An arginine stands on a helix at one end of this binding site, offering both a positive charge and a long stem for other side chains to lean on. It belongs to the target, a 4Fe-4S ferredoxin-type domain-containing protein from the TACK group of archaea. All structures and changes in binding described here are predictions, and none is a measurement.

Target sequence: MVLSPLGYARFPNLAREKCLKCWLCVYECPVEFPLPDTFNKEPVVLEEVSYKPGGIILVAEQDIDAELASILSDKLGTGLLVIRGIKNRYTHGGPIDEKSVKKIKKRLAKAELALAVSPETAHTLNINPLILKLPALGVKVSYAGPVHIPCLLRKYKDELLDALEKLGVALTSINEECVKLSMKKDVLYLCPEAKNRGGKVVYDLLLSSMGTH

Starting binder, a 92-residue helical minibinder: MSIEEKFRELVRDLNRSDYSIRERFKRMLKFLADNEPTFEDLERQIDVLPEELEDSELAEKFARHLSWVLAFAGDGDEEFLKDYYEQVRKHQ

This is the structural model for those sequences.
Amino acid sequence: MVLSPLGYARFPNLAREKCLKCWLCVYECPVEFPLPDTFNKEPVVLEEVSYKPGGIILVAEQDIDAELASILSDKLGTGLLVIRGIKNRYTHGGPIDEKSVKKIKKRLAKAELALAVSPETAHTLNINPLILKLPALGVKVSYAGPVHIPCLLRKYKDELLDALEKLGVALTSINEECVKLSMKKDVLYLCPEAKNRGGKVVYDLLLSSMGTH
Amino acid sequence: MSIEEKFRELVRDLNRSDYSIRERFKRMLKFLADNEPTFEDLERQIDVLPEELEDSELAEKFARHLSWVLAFAGDGDEEFLKDYYEQVRKHQ
Repeated sequence: MVLSPLGYARFPNLAREKCLKCWLCVYECPVEFPLPDTFNKEPVVLEEVSYKPGGIILVAEQDIDAELASILSDKLGTGLLVIRGIKNRYTHGGPIDEKSVKKIKKRLAKAELALAVSPETAHTLNINPLILKLPALGVKVSYAGPVHIPCLLRKYKDELLDALEKLGVALTSINEECVKLSMKKDVLYLCPEAKNRGGKVVYDLLLSSMGTH
Repeated sequence: MSIEEKFRELVRDLNRSDYSIRERFKRMLKFLADNEPTFEDLERQIDVLPEELEDSELAEKFARHLSWVLAFAGDGDEEFLKDYYEQVRKHQ
């Protein structure tokens, strides 16, 4: 393998079928060019599953975090929009169907604030991640230790660190390893998909604290 | 005008500009879509970007982008590159 003067390695054995659908190449791009759409051509269509209106509305993905979002919506008194299709973009890739996004966004346009429960949903719909606004919703947790920062939230890093502090998270170090490749037992994860991979997630702490009384 | 001469002209324009990194990146993508360089052209461009662009962040980010393009293209899949250039035009 020949390295460039900048130390970039070419990846001669990386094939399109080995793509993790992690979207890191898009995230690192200044214009977020959707490079995986070049070889994953089948459109991803978003579909509404259920809708409960509200001034603040949570947006969840049926196959990622709908159960969590339903509990949060009830406890926080928010609306809830559950959709399907986001997970497919992060497992199979492919271009997003713009008509389906527009239809979903019409539902959100009536709310004062739409908050995506998972980073994947926030990224796909270009709406604010819930984790950034949890302190404003009056909830607290108690945690001291390492925290994982999802790659899809890195562009919010300063705002996220401030939100975590206000939420009651005494962060001792930052972990940024890809959750598709590595999970750590002693690290707090911020995304619901991490729970499906056996991780300790902030939402479990939040629900425990909300159920104390 | 050769693709190398067109690239040097673009680099001169970008080095003199006060455009944001986002706008400069868009112009570099437009160059790719307009000229459709071969796999070998792209390999050569990765190697020379740090010497020619004054904005080191732009050079790093664009070289990384091209490294991903070449990785997905594999061993010179020019049909993938045609699809990539078509996708770049649509993204504009």

The arginine is the target's R16. Near it lie the nonpolar L14, C19, L35 and F39, while P30, V31 and F33 form a greasy loop. The binder covers this surface with helices 2 to 5.

## Step 1: L29R and F72K

These substitutions seem to hurt predicted binding severely. The variant cannot be placed on the target with confidence. Originally, the binder's F72 nestles among the target's R16, C19, L35 and F39, and L29 grazes V31 and F33. Positive charges probably suit neither setting, although their effects cannot be separated.

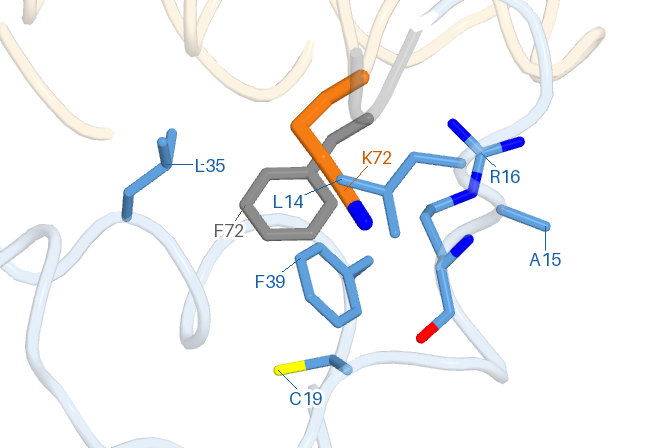
F72K overlaid on the earlier pose near the target's R16, C19, L35 and F39, with the old side chain gray, the new orange and target residues blue. Each close-up shows one of several predicted models, with close polar atoms joined by dashes; the description keeps to bonds found in a majority of the models.

## Step 2: D75N

Predicted affinity for the target improves after D75N. This binder loop residue brushes the target's P12 as aspartate and N13 as asparagine. Such faint contacts do not explain the gain, though removing the charge may matter. N75 joins the running best.

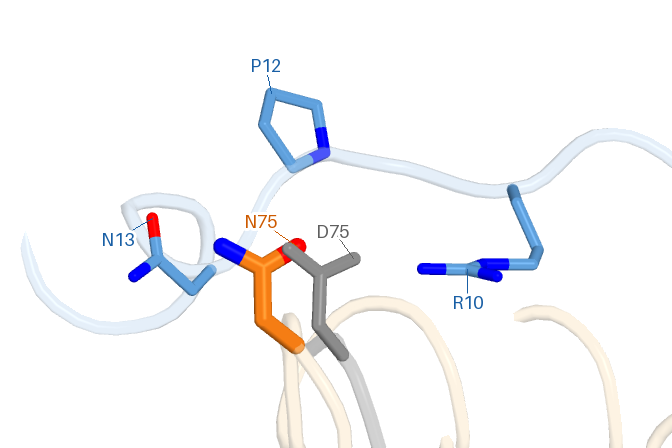
D75N beside the target's R10, P12 and N13.

## Step 3: A71L and D77I

Should these be adopted, the target is expected to be held far more weakly. Binder position 71 touches the target's F11 either way, but isoleucine cannot keep D77's salt bridge to R16. The binder's L29 also leaves F33. The missing charge pair is a plausible cause, as is crowding by leucine.

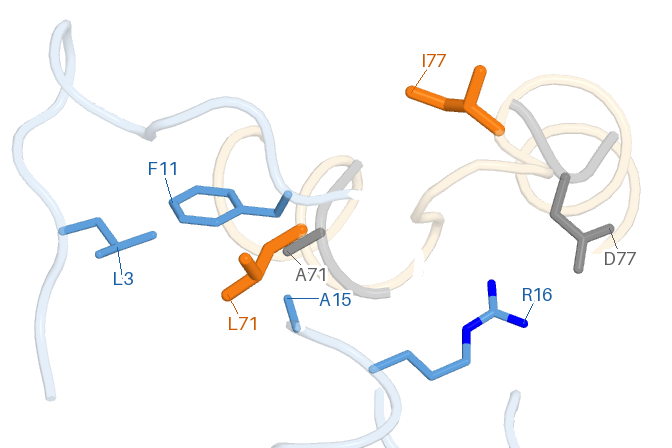
A71L and D77I with the target's F11, A15 and R16.

## Step 4: L29R and E43L

For this binder, the pair greatly hinders predicted binding, and no reliable pose emerges. In the running best, L29 rests against the target's F33, while E43 only skims R10. L29R has now appeared in both variants with uncertain poses, suggesting that charge is unwelcome beside the greasy loop.

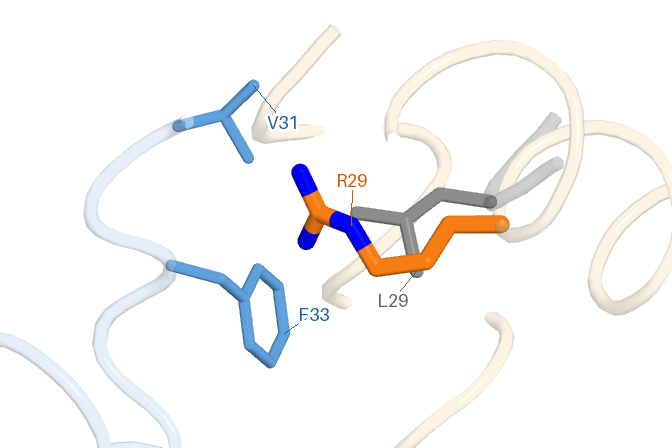
L29R near the target's V31 and F33.

## Step 5: L70W and F72W

For these tryptophans, the model expects binding to fall. Binder position 70 stays peripheral, brushing the target's A9 instead of R10. W72 keeps the backbone hydrogen bond to R16 and contact with C19 and F39, but trades L35 for K21. The larger ring may fit less well, though both substitutions could contribute.

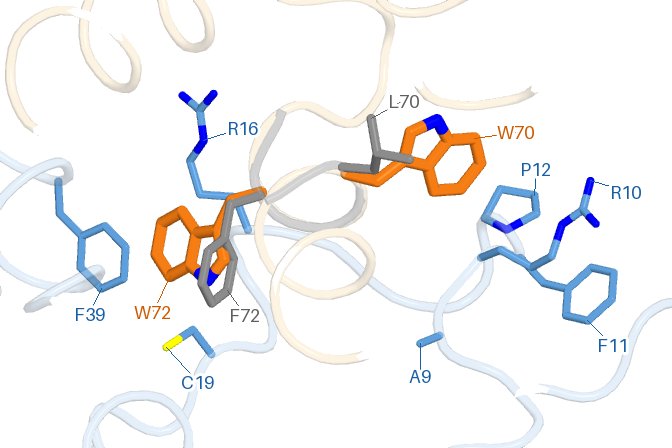
F72W and L70W with the target's A9, R16, C19 and F39.

## Step 6: D83N and Q87T

Together these yield a binder predicted to grip the target more firmly than the running best. The binder's D83 forms a salt bridge with the target's K41; N83 still lies against K41 and hydrogen-bonds to the backbone of T38. Position 87 retains F33 and T38. The new bond may help, but the pose also shifts, bringing the binder's W68 to P5 and taking H91 off V31 and F33. Both substitutions carry forward.

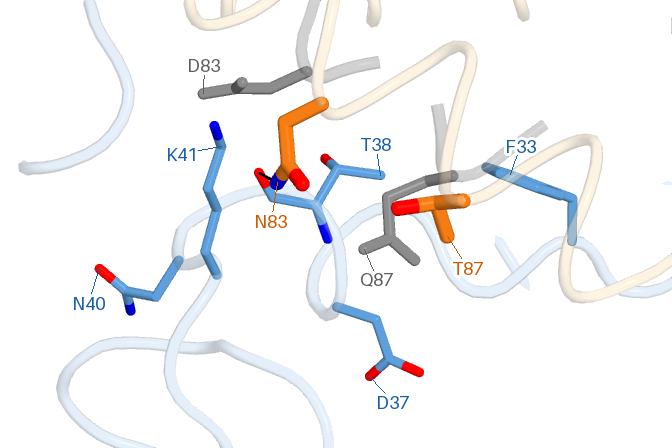
D83N and Q87T with the target's F33, T38 and K41.

## Step 7: S67A and Y84R

This pair seems to hurt modelled binding badly and leaves the pose uncertain. Beforehand, the binder's S67 meets the target's P5, and Y84 covers F33 and L35. Replacing a ring with a charge over nonpolar residues is the likelier problem, though serine's hydroxyl disappears too.

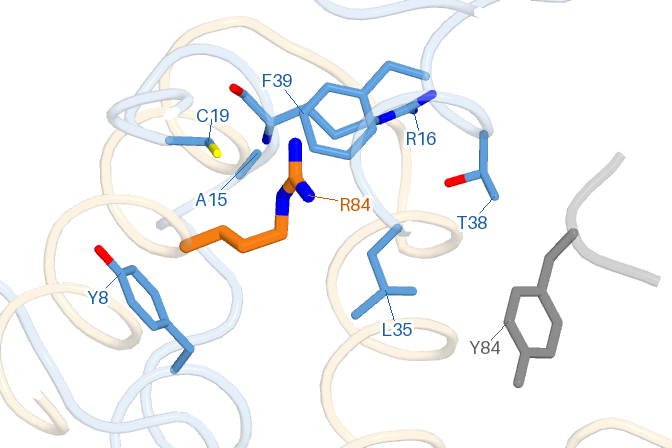
Y84R overlaid on the earlier pose near the target's L35, T38 and F39.

## Step 8: N75M and F80S

Computed affinity is sharply reduced after these substitutions. The binder's M75 gains contact with the target's P12. S80 hydrogen-bonds to R16, but loses the phenylalanine's packing against R16 and T38, and the binder's F72 stops leaning on R16 as well. A polar bond may be poor compensation for a ring here.

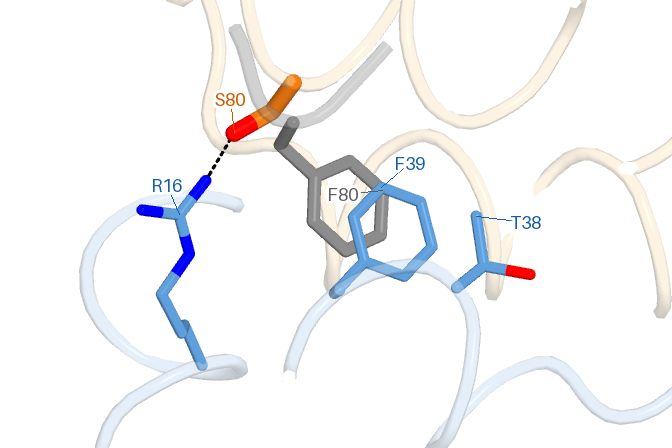
F80S beside the target's R16, T38 and F39.

## Step 9: F25M, W68Y, L70I and T87Q

With these adopted, the target is predicted to be held more tightly. The binder's M25 keeps the target's C29, P30 and V31, position 70 makes no lasting contact, and the restored Q87 keeps F33 and T38.

Position 68 changes most. Tryptophan touches the target's P5, Y8, C25 and L35. Tyrosine keeps C25 and L35, reaches F11 and L14, and hydrogen-bonds to E28, which suits a ring with a polar tip. The pose shifts, bringing the binder's I46 to R10 and D47 to S4 and L6. No single substitution can be credited, and all four enter the running best.

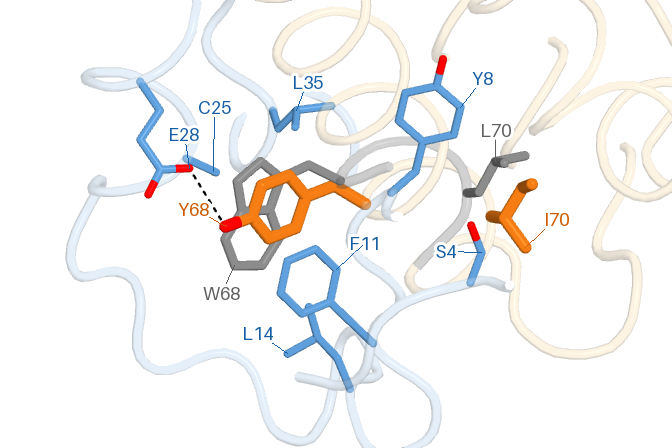
W68Y and L70I with the target's F11, L14, C25, E28 and L35.

## Step 10: K61R and A63I

For this binder, the pair is about neutral for predicted binding. R61 retains the target's P30 and adds a hydrogen bond to the backbone of E28, while position 63 swaps Y8 for L3. The binder's D47 and P50 lose contacts, perhaps cancelling any gain. The running best stands.

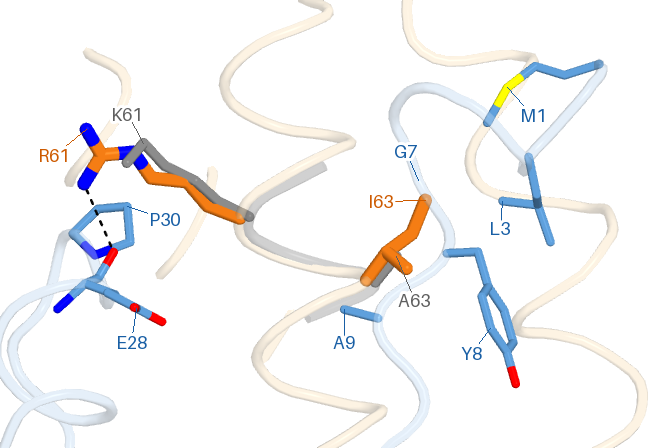
K61R and A63I with the target's L3, Y8, E28 and P30.

## Step 11: L29F

For L29F, the model expects binding to hold roughly steady. The binder's leucine touches the target's F33, and phenylalanine adds C29 and V31, but D47 loses S4 and L6. The position apparently tolerates a larger nonpolar group without profiting from it. L29 stays.

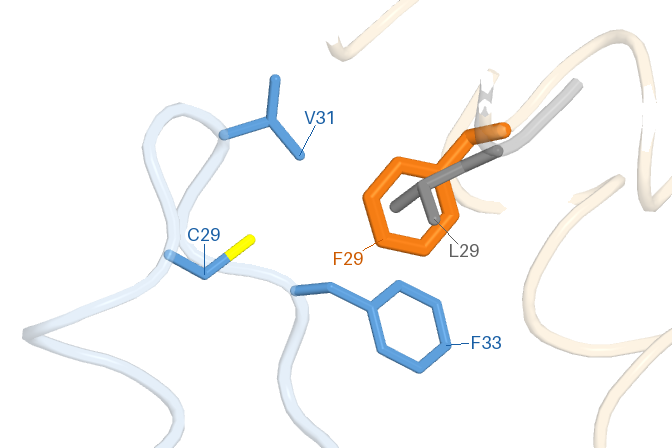
L29F against the target's C29, V31 and F33.

## Step 12: I21V and E51Q

These yield a binder predicted to grip about as firmly as the running best. The binder's shorter V21 still reaches the target's P30. Q51 keeps L6 but gives up Y8 and the hydrogen bond to it, so that bond looks dispensable. Neither substitution is retained.

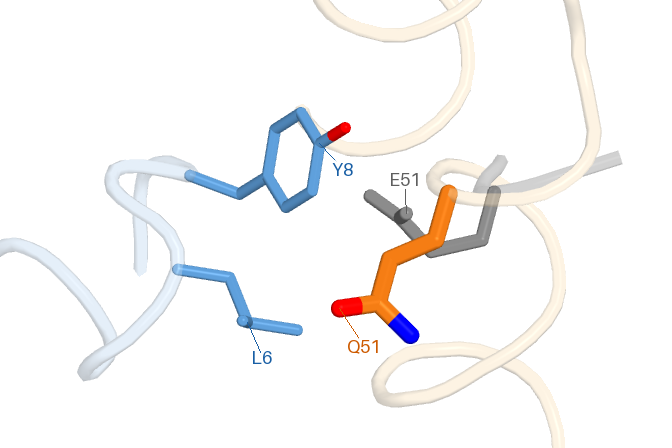
E51Q near the target's L6 and Y8.

## Step 13: E60R, V69F, A71V and F80E

This set seems to hurt predicted binding greatly. The binder's position 60 loses a faint touch on the target's Y8, F69 settles against L35, and position 71 moves from L14 to F11. E80 forms a salt bridge with R16 but gives up the ring's packing on R16 and T38. As with serine, a polar interaction may not replace that ring, though the other substitutions cloud the inference.

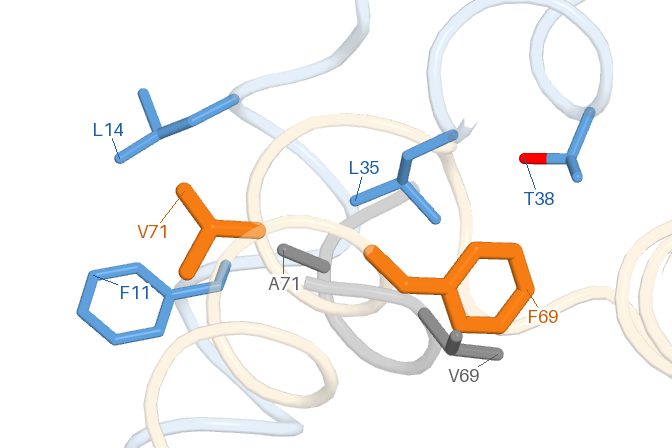
A71V and V69F with the target's F11, L14 and L35.

## Step 14: P50L and F72L

Modelled affinity is much reduced after this pair. The binder's position 50 loses the target's Y8. L72 keeps its backbone hydrogen bond and its contacts with R16 and F39, but no longer reaches L14, A15, C19 or L35. Leucine probably underfills this pocket, and replacing proline may also disturb helix 3.

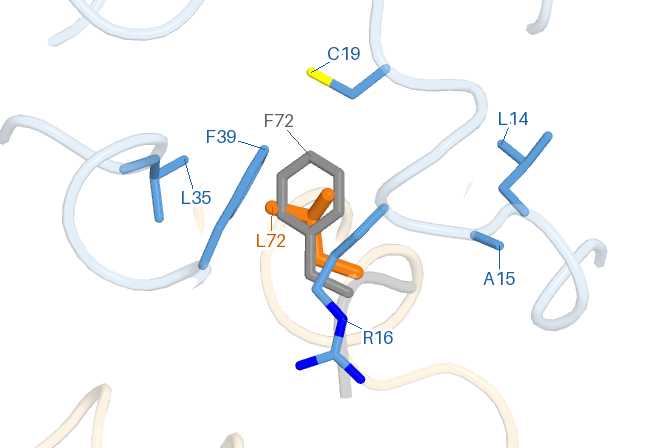
L72, from F72L, with the target's L14, A15, R16, C19, L35 and F39.

## Step 15: F72M and V88Y

Should these be adopted, a weaker hold on the target is expected. The binder's M72 retains the target's L14, R16, C19 and F39 but misses A15 and L35. Y88 touches F33 just as valine does. Like tryptophan and leucine, methionine at 72 loses L35, hinting that phenylalanine's shape matters.

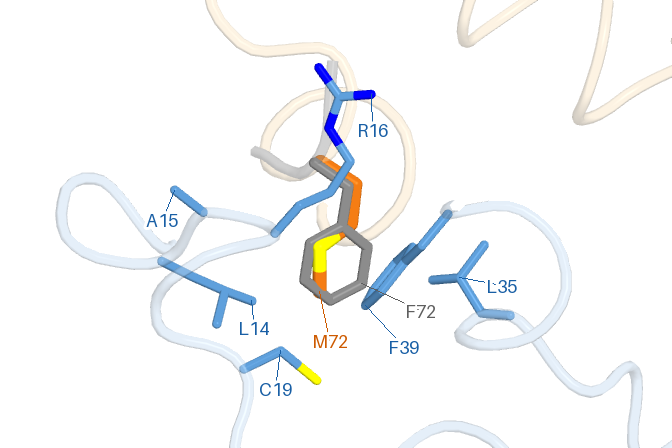
F72M with the target's L14, R16, C19, L35 and F39.

## Step 16: M25F, A71S, N83D and H91F

For this binder, the combination hinders predicted binding. Binder positions 25 and 91 keep their partners on the target's greasy loop, and S71 adds a hydrogen bond to the backbone of F11. D83 regains the K41 salt bridge at the expense of the T38 bond, while the binder's I46 and D47 lose contacts. The cause cannot be assigned to one substitution.

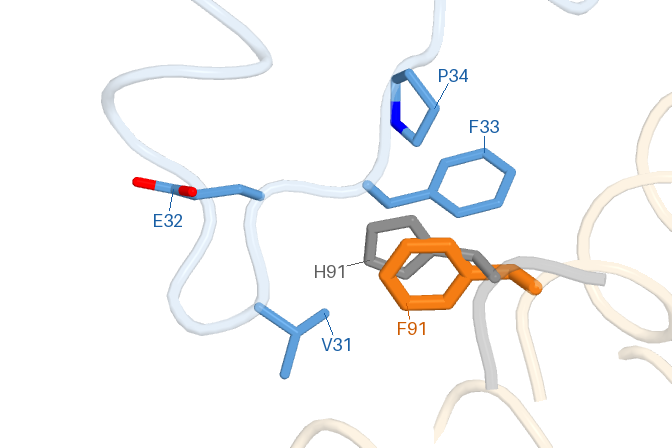
H91F beside the target's V31, F33 and P34.

## What the target wants

The best design overall comes from step 9. It carries F25M, W68Y, L70I, D75N and D83N, and is predicted to bind far better than the start, with a confidently modelled interface.

Final sequence: MSIEEKFRELVRDLNRSDYSIRERMKRMLKFLADNEPTFEDLERQIDVLPEELEDSELAEKFARHLSYVIAFAGNGDEEFLKNYYEQVRKHQ

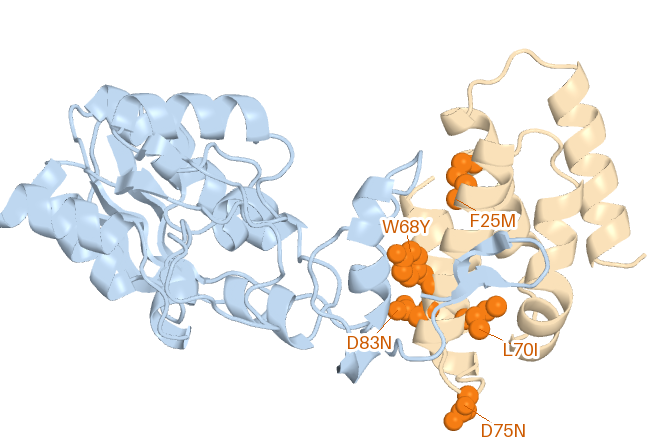
The final complex, with the target pale blue, the binder pale orange and side chains that differ from the start as orange spheres.

The predictions favor surrounding the target's R16 with the binder's F72 in the adjoining pocket, F80 along its stem and the acidic D77 at its charge. They favor Y68 between nonpolar residues and the target's E28, and neutral asparagines at binder positions 75 and 83. The target's greasy loop appears best covered by nonpolar residues at binder positions 25 and 29, with a ring at 84. Positions 21, 51, 61 and 63 tolerate the changes tried.

The predictions argue against positive charge at binder positions 29, 72 and 84, polar replacements for F80, and losing D77. Every variant that replaces F72 or A71 also scores as a weaker binder in the model. Each of these warnings rests on combined substitutions, so the individual effects remain inferences.